# Side-chain swaps in a minibinder against a DUF2808 protein

The target is a DUF2808 domain-containing protein from Nostocaceae.

Target sequence: MKKLIHAVALTLTIASLSSAAYGTTTMKNSGFPDVVGAVQFPQNKAKIVRDSFKLEIPQDSRALSQMTIAVPKGVTVRNDIELSNQFGQKIAANITVNGRTITTVFPQQVAPGTELNIVLNRVLISGTSNAWLYPVSVRFVGMNADIPIGVFRLQIY

Starting binder sequence: QSVAPPPPSVSSFEGVSLDRLKEYKDYLIAKEEKYKELLYDSEMKEYLDDVLKLKEVVIKAIEEKESQ

Folding the sequences together gives this model.
């Protein structure tokens, strides 16, 4: 509900006023990407699952050159990963899965204003947990360090 | 490429304005608060430690710009 109200408010009132629609950020955006969604399918204790993550890159952010996702103990991720934007277009990426680290290099960079959708297919669950936590960091173009930006949390029932 | 990222330093924020650095500091403070409830998990302890180290670097970068 809050997400829908937020999106509707941006669509209904501000888009028709060019300067207000251009206003890149409300007081909510800090110029940093943020974790905005995570869900497992099925959302139970199945042993093979699909995980869907969403990351928002605000308009006043720098572009992303890399993303790193840490995989929790008890989970095995295969290099069967799909990346797309909010329009469903595939995002070009060089993806490496090495142990419990997913490293994604973006040769074309990921532009500010992108909603990045990440799907992990055929994920193997060997451990037991009520929630799987995937810390995520990004590397901005022109910076020499990865910035921790949040945690994808998959609640399990 | 699976190379561990370099640790952040003040030079990692070269060319970042003072106002943006203050925004980064506030952002990291908020992340520390949001995720401290997850300290029971060893992976989250490591994540929070990285957030704290980065916050210290940003504070030093602010101090350097304010002293100029």
């Amino acid at each position: 509900m809050k997400k829908l109200i937020h999106a509707v408010a941006l669509t209904l009132t501000i888009a028709s006023l060019s300067s207000a629609a251009y206003g890149t950020t409300t007081m909510k955006n800090s110029g940093f990407p943020d974790v905005v969604g995570a869900v497992q399918f099925p959302q139970n204790k199945a042993k093979i699952v699909r995980d869907s993550f969403k990351l928002e890159i605000p308009q006043d952010s720098r572009a992303l050159s890399q993303m790193t996702i840490a995989v929790p103990k008890g989970v095995t991720v295969r290099n069967d990963i799909e990346l797309s934007n909010q329009f469903g277009q595939k995002i070009a990426a060089n993806i490496t899965v090495n142990g419990r680290t997913i490293t994604t290099v973006f040769p074309q960079q990921v532009a500010p204003g992108t909603e990045l959708n990440i799907v992990l297919n055929r994920v193997l669950i060997s451990g037991t947990s009520n929630a799987w936590l995937y810390p995520v960091s990004v590397r901005f173009v022109g910076m020499n360090a990865d910035i921790p930006i949040g945690v994808f949390r998959l609640q399990i029932y | 490429q699976s190379v561990a990222p370099p640790p952040p330093s003040v030079s990692s924020f070269e060319g970042v304005s003072l106002d943006r650095l203050k925004e980064y500091k506030d952002y990291l403070i908020a992340k520390e608060e949001k995720y401290k409830e997850l300290l029971y998990d060893s992976e989250m302890k490591e994540y929070l430690d990285d957030v704290l180290k980065l916050k210290e670097v940003v504070i030093k970068a602010i101090e350097e710009k304010e002293s100029q």

All structures and binding outcomes described here are computed predictions, and none has been measured.

## Y35F + M44F

Swapping Y35F + M44F into the starting binder is predicted to be neutral. Phenylalanine removes a hydroxyl in helix 1 and replaces a flexible side chain in the following loop. Neither candidate nor parent is placed reliably on the target, so contacts offer no explanation.

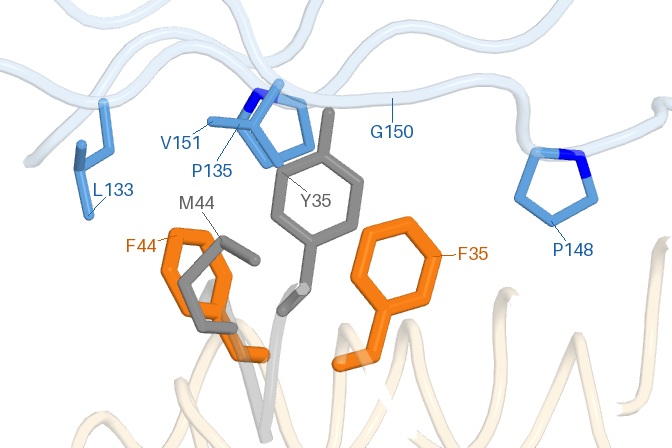
Y35F + M44F, with old side chains in gray, new ones in orange, and target L133, P135, P148, G150 and V151 in blue. These views use one predicted model apiece and draw its polar contacts as dashes; a bond that most other predictions lack is treated as absent in the text.

## R20H + M44L

R20H + M44L brings no predicted change. In helix 1, binder H20 hydrogen bonds to target R62, while L44 in the loop rests against target V151. The parent has no dependable placement to compare these with, and it is kept.

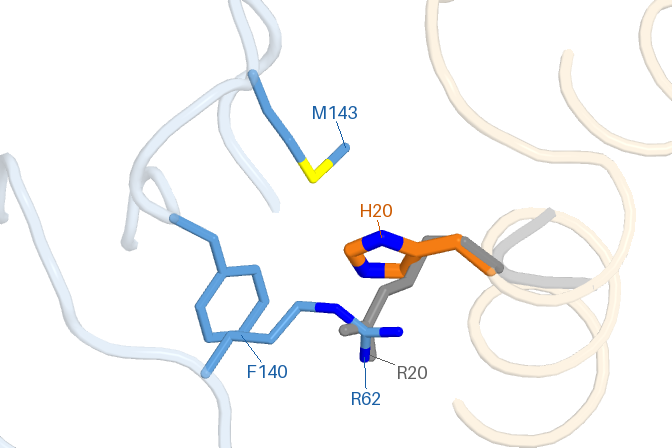
R20H near target R62, F140 and M143, with the old binder overlaid on the new pose.

## Y27W + L38A + M44T + L54A

The candidate Y27W + L38A + M44T + L54A is predicted to be neutral. It enlarges a ring in helix 1, trims a leucine from each helix and makes the connecting loop more polar. How it sits on the target remains as uncertain as for the parent.

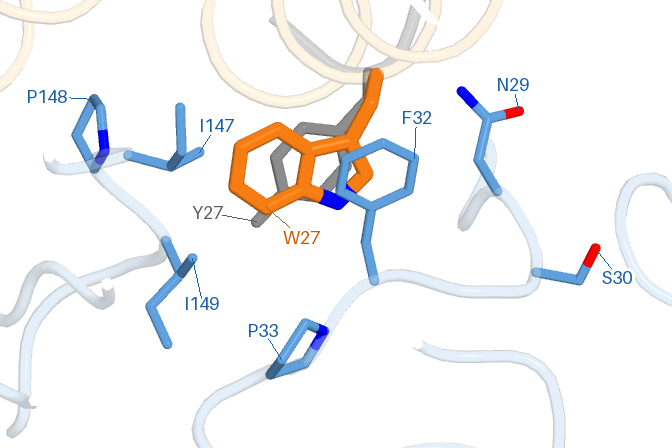
Y27W with target residues including N29, F32, I147 and P148.

## K31N + Y35F

K31N + Y35F gives a large predicted gain, and this candidate becomes the parent. Helix 1 now has a defined placement: binder N31 hydrogen bonds to target N29, and F35 lies across target P148, I149 and G150, a nonpolar stretch of strand suited to a phenyl ring. Neither swap is isolated. Since Y35F was neutral alongside M44F, the gain may depend on N31 or on keeping M44.

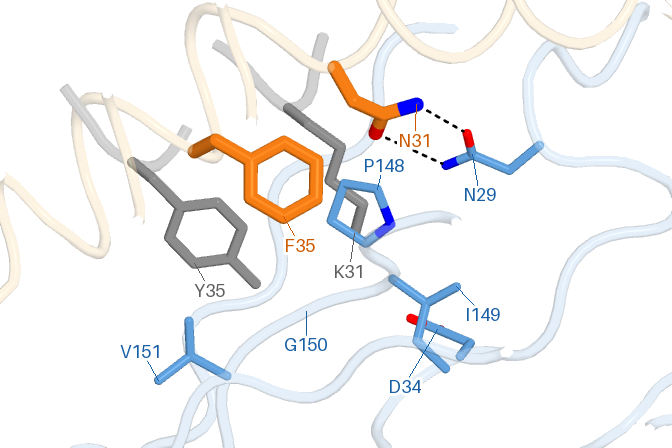
K31N + Y35F with target N29, D34 and P148 through V151.

## K34V + E37L

A large predicted loss follows from K34V + E37L. In helix 1, K34 only grazed target D34 and E37 had no stable partner, and neither nonpolar replacement finds one. The binder shifts, separating its Y27 from target I147 and its R20 from target R62. Valine's low helix propensity, or the removal of surface charges, may be responsible.

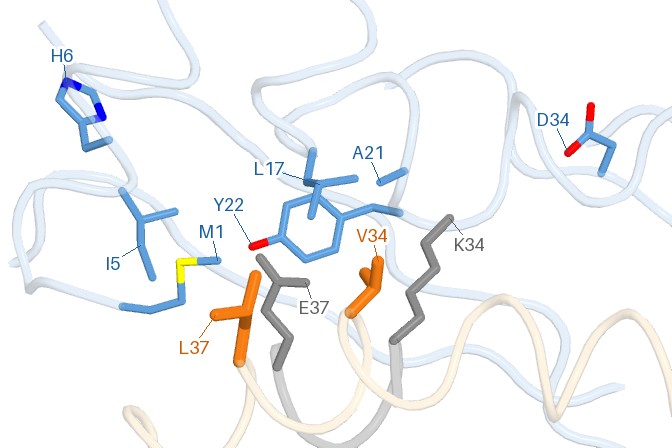
K34V + E37L with target residues including L17, A21, Y22 and D34.

## Y24I + E43D

Y24I + E43D is predicted to be beneficial, and both swaps are carried forward. In helix 1, I24 retains the tyrosine's contacts with target F32 and M143 but no longer reaches F140. The shorter loop residue D43, like E43, leans on target K73 and hydrogen bonds to its backbone. Binder F13 also comes to touch target I147, which suggests a slightly closer fit that cannot be assigned to either swap.

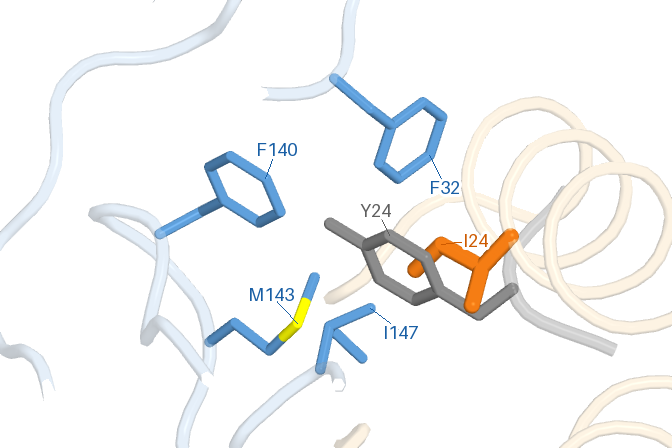
Y24I among target F32, F140, M143 and I147.

## F13A + L28I + Y40R + Y47F

Together, F13A + L28I + Y40R + Y47F are predicted to be strongly deleterious. Alanine gives up the contacts of loop residue F13 with target M143, A145 and I147, and I28 in helix 1 loses target P148. In helix 2, F47 still meets target P135 and P148 but lacks the hydroxyl that bonded to S137 and the V136 backbone. Binder position 40 stays unengaged. The binder moves, plausibly because several anchors weaken at once.

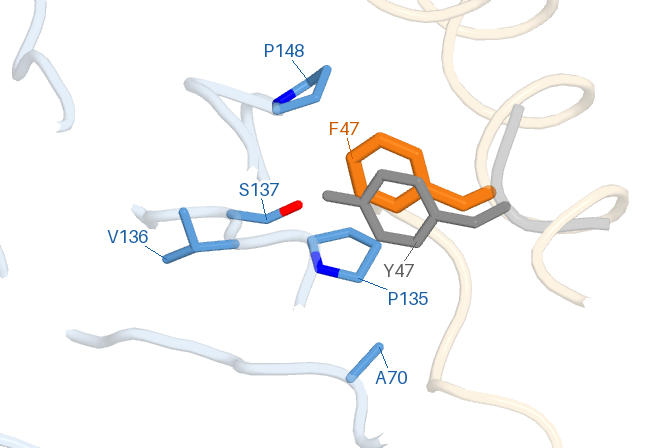
Y47F beside target A70, P135, V136, S137 and P148.

## S12I + E37F + Y40L + L54T

For S12I + E37F + Y40L + L54T, the prediction is a loss. Loop residue I12 keeps the backbone pairing with target N144 and extends it to A145, while binder positions 37 and 40 remain off the interface. In helix 2, the smaller, polar T54 holds target P148 but loses I147, and binder D43 loses its bond to target K73. Thinner packing and exposed nonpolar surface could both contribute.

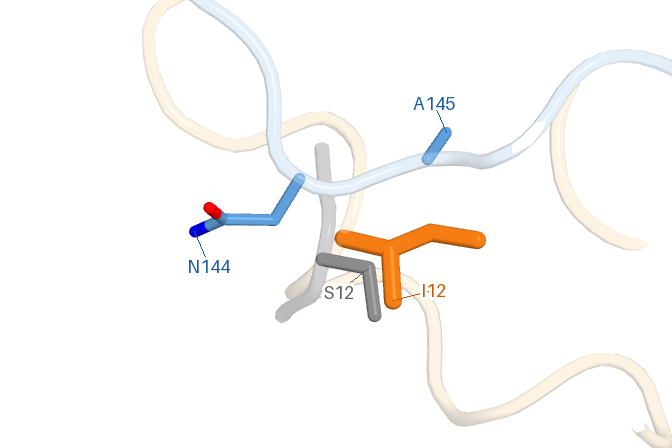
S12I next to target N144 and A145.

## Y27S + N31Q

The helix 1 pair Y27S + N31Q is predicted to be deleterious. Y27 touched target N29, F32 and I147 and hydrogen bonded to the P148 backbone, whereas serine reaches only F32. As the binder shifts, the longer Q31 trades target M27 and N29 for backbone bonds to I149 and G150. These new bonds apparently do not make up for what is lost.

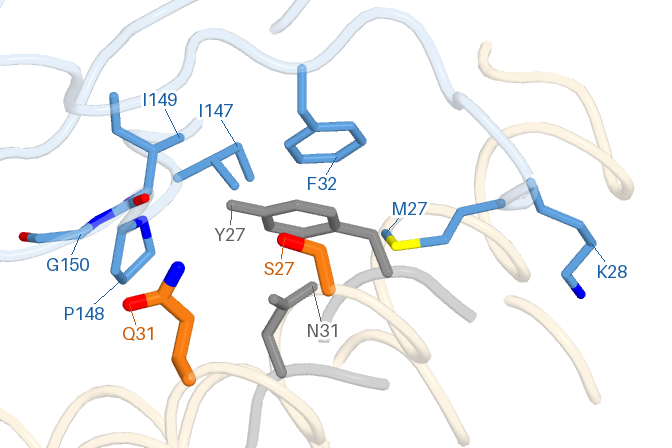
Y27S + N31Q with target M27, K28, F32 and I147 through G150.

## V3I + L38E

With V3I + L38E, predicted binding is essentially unchanged, and the parent stays. Position 3, in the binder's N-terminal loop, has no lasting contact in either form. In helix 1, E38 touches target V151 as leucine did, perhaps because glutamate's methylene groups supply enough nonpolar surface.

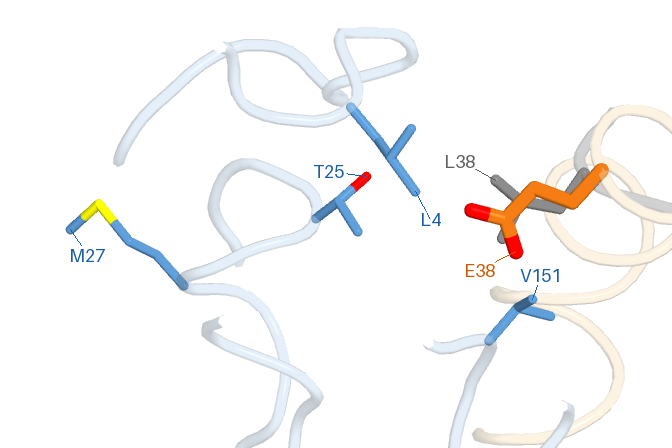
L38E with target L4, T25, M27 and V151.

## E23Q + D43L

E23Q + D43L produces a large predicted loss. Q23 in helix 1 preserves the contact with target F32, but L43 has no side-chain group to bond with the target K73 backbone and disengages. The binder is displaced, and its F13, F35 and L39 lose target I147, G150 and V151, respectively. Removal of the polar loop anchor is the likelier cause.

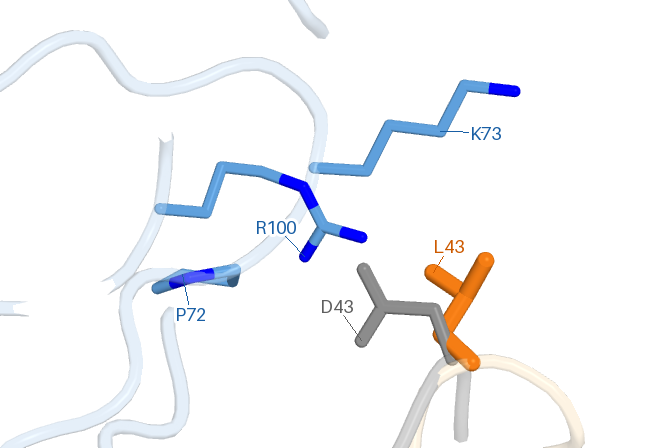
D43L near target P72, K73 and R100.

## P8Y + F13V + A30I + Y47L

The combination P8Y + F13V + A30I + Y47L is predicted to be highly deleterious. Where F13 covered target M143, A145 and I147, valine merely brushes A145. Binder L47 keeps target P135 and P148 but cannot hydrogen bond to V136 or S137. Binder positions 8 and 30 have little contact before or after. The pose changes, and the parallel with the F13A and Y47F candidate implicates positions 13 and 47 without separating them.

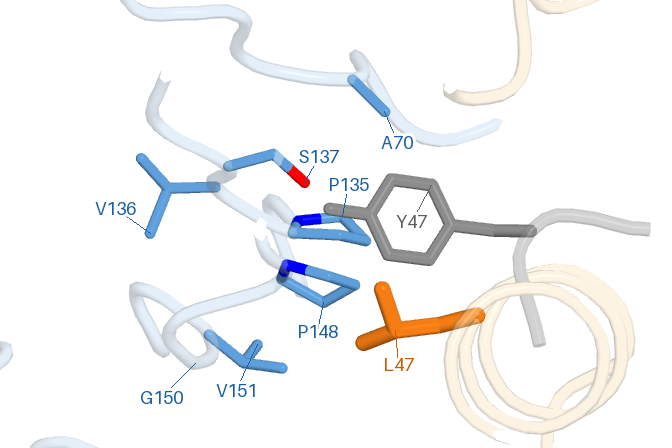
Y47L with target residues including P135, V136, S137 and P148.

## V16Y + K34H

V16Y + K34H results in a predicted loss. Loop residue Y16 stays on target M143 and adds a bond to the N144 backbone, but binder S12 lets go of that same residue and F13 leaves target I147. The bulky tyrosine may be displacing its loop neighbors. Meanwhile, H34 exchanges lysine's packing against target M27 for glancing contact with T25 and T26.

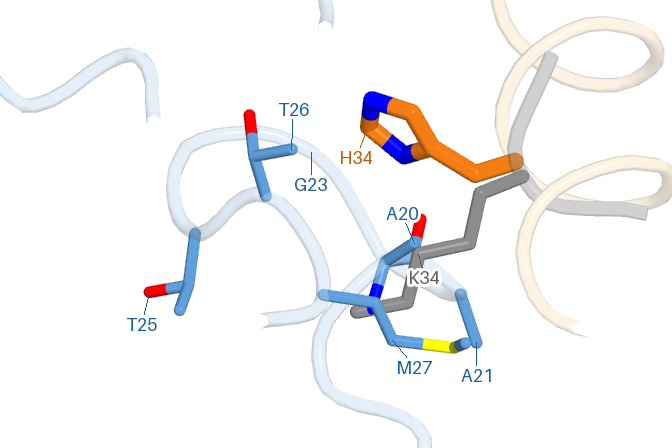
K34H with target residues including T25, T26 and M27.

## V3I + I24F

V3I + I24F is predicted to be deleterious. Both side chains add contacts: I3 reaches target R100 and bonds through its backbone to T101, while F24 adds target F140 and I147 to F32 and M143. However, binder S12 loses target N144, and binder F13 loses target I147. Because V3I was tolerated alongside L38E, crowding by F24 is a reasonable suspicion, although earlier parents accommodated tyrosine here.

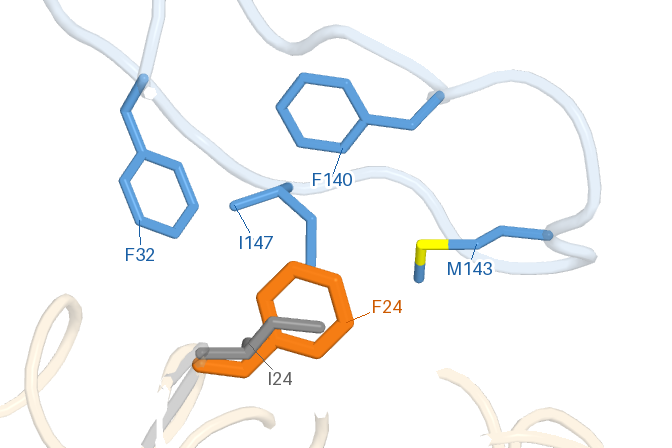
I24F among target F32, F140, M143 and I147.

## P8V + A30Q + Y40W + D50Y

P8V + A30Q + Y40W + D50Y yields a predicted gain and becomes the parent. In helix 2, D50 had no stable partner, whereas Y50 lies against target P148 and hydrogen bonds to the D146 backbone. Tyrosine offers longer reach and removes a negative charge near that aspartate. Binder V8 settles on target A145, which proline only skimmed, while binder Q30 and W40 make no lasting contact.

The N-terminal loop also engages, with S2, V3 and P5 meeting target T101, A70 and D146, although binder S12 and F13 lose some packing. Y50 and V8 are plausible contributors, but neither is tested alone.

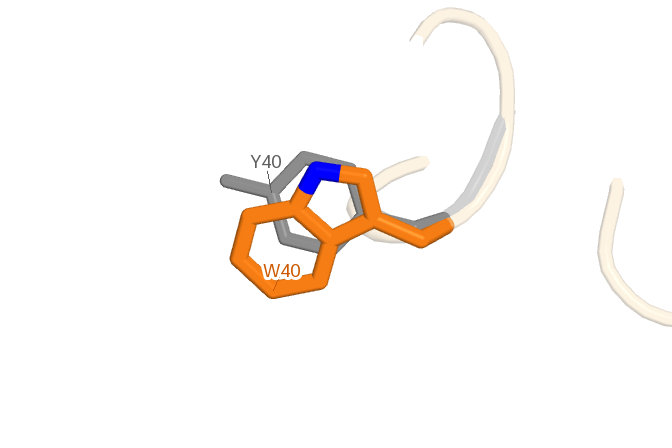
Y40W, with the old binder overlaid on the new pose and no target residue near enough to draw.

## Y27M + D43S

A predicted loss accompanies Y27M + D43S. M27 retains target F32 but gives up I147 and the bond to the P148 backbone. S43 still bonds to the target K73 backbone, yet lacks the salt bridge that D43 forms with target R100 in this parent. The binder shifts and its S2 and V3 detach, suggesting that the ring, the charge or both help hold it in place.

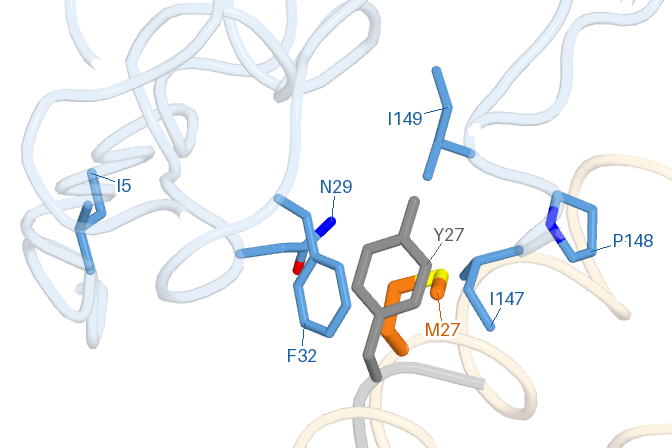
Y27M with target residues including N29, F32, I147 and P148.

## S12G + F35H

The candidate S12G + F35H is predicted to be deleterious. G12 preserves the backbone bond to target N144, though glycine may loosen the loop. F35 spanned target P148 through V151, while the smaller, more polar histidine only grazes G150 and V151. Poorer coverage of this nonpolar strand is the most direct explanation.

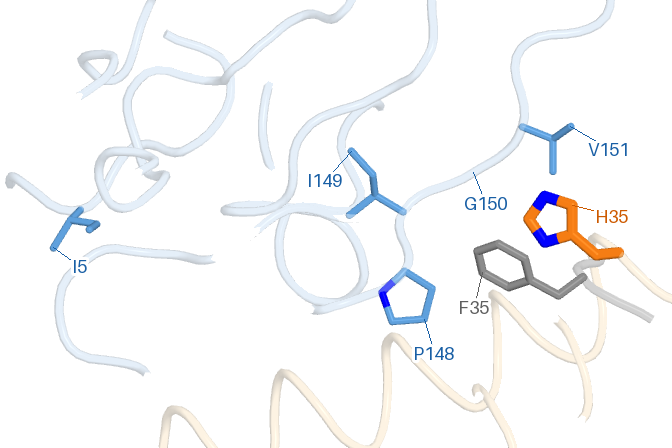
F35H with target I5 and P148 through V151.

## I24Y + Q30E

I24Y + Q30E is predicted to be neutral, leaving the parent in place. The restored tyrosine adds target F140 to F32 and M143, binder F35 loses target V151, and E30 remains unengaged. This tolerance hints that E43D mattered more than Y24I in their shared gain, although the surrounding sequence now differs.

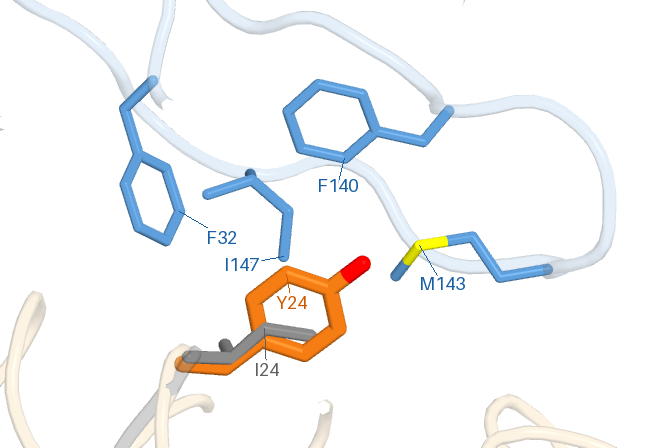
I24Y among target F32, F140, M143 and I147.

## Y27Q + D43T

Y27Q + D43T leads to a predicted loss. Like serine and methionine, Q27 keeps only target F32. T43 hydrogen bonds to target R100 and touches P135, but forfeits the salt bridge and the hold on K73. These polar substitutes seem unable to reproduce the parent's ring packing and charge pairing, though their separate costs are unresolved.

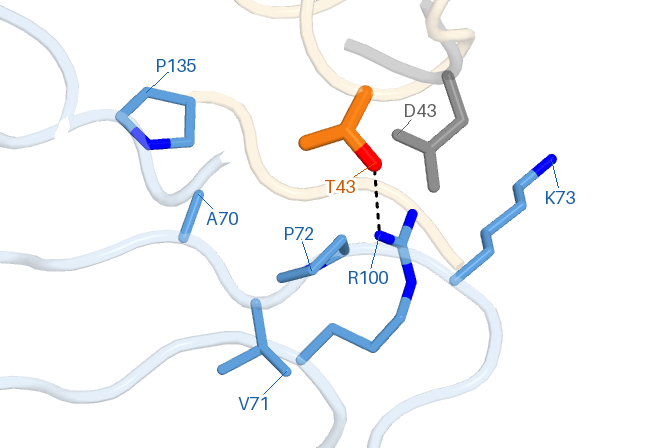
D43T with target A70 through K73, R100 and P135.

## P8V + Y24I + A30Q + K31N + Y35F + Y40W + E43D + D50Y

The best design in the series carries these swaps and shows a large predicted gain over the start, with a confidently modelled interface.

Final binder sequence: QSVAPPPVSVSSFEGVSLDRLKEIKDYLIQNEEKFKELLWDSDMKEYLDYVLKLKEVVIKAIEEKESQ

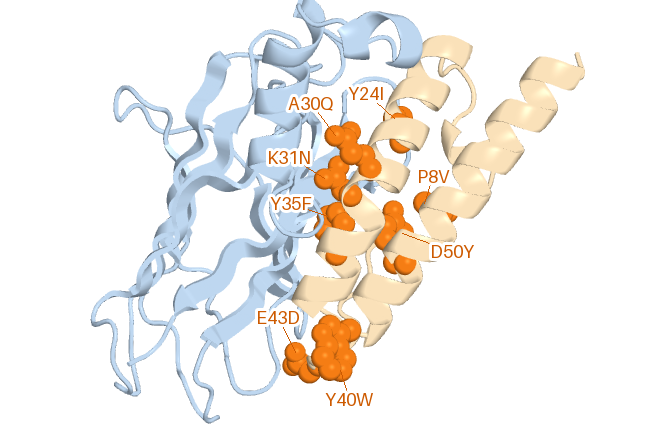
The final complex, with the target in pale blue, the binder in pale orange and side chains that differ from the start as orange spheres.

## What the target wants from a binder

The predictions favor aromatic and aliphatic cover along the target strand from D146 to V151. Binder F35 lies along it, supported by L28, L38, L39, V51 and L54. Tyrosine suits binder positions 27, 47 and 50, where it combines packing with hydrogen bonds to the target backbone. N31 accompanies F35 in the large gain, although it has no steady contact in the final model.

Around this core, the favored designs set F13, V16 and isoleucine or tyrosine at position 24 against target M143, and pair the S12 backbone with target N144. Between the helices, they use a short acidic side chain, D43, to engage target K73 and R100, with binder M44 packed beside target P135.

The predictions argue against shrinking binder F13, replacing Y27 or Y47, making position 35 polar or removing the charge at 43, though each inference rests on combined swaps. Larger side chains need not help either: candidates with Y16 or F24 add local contacts, lose others nearby and are predicted to bind less well.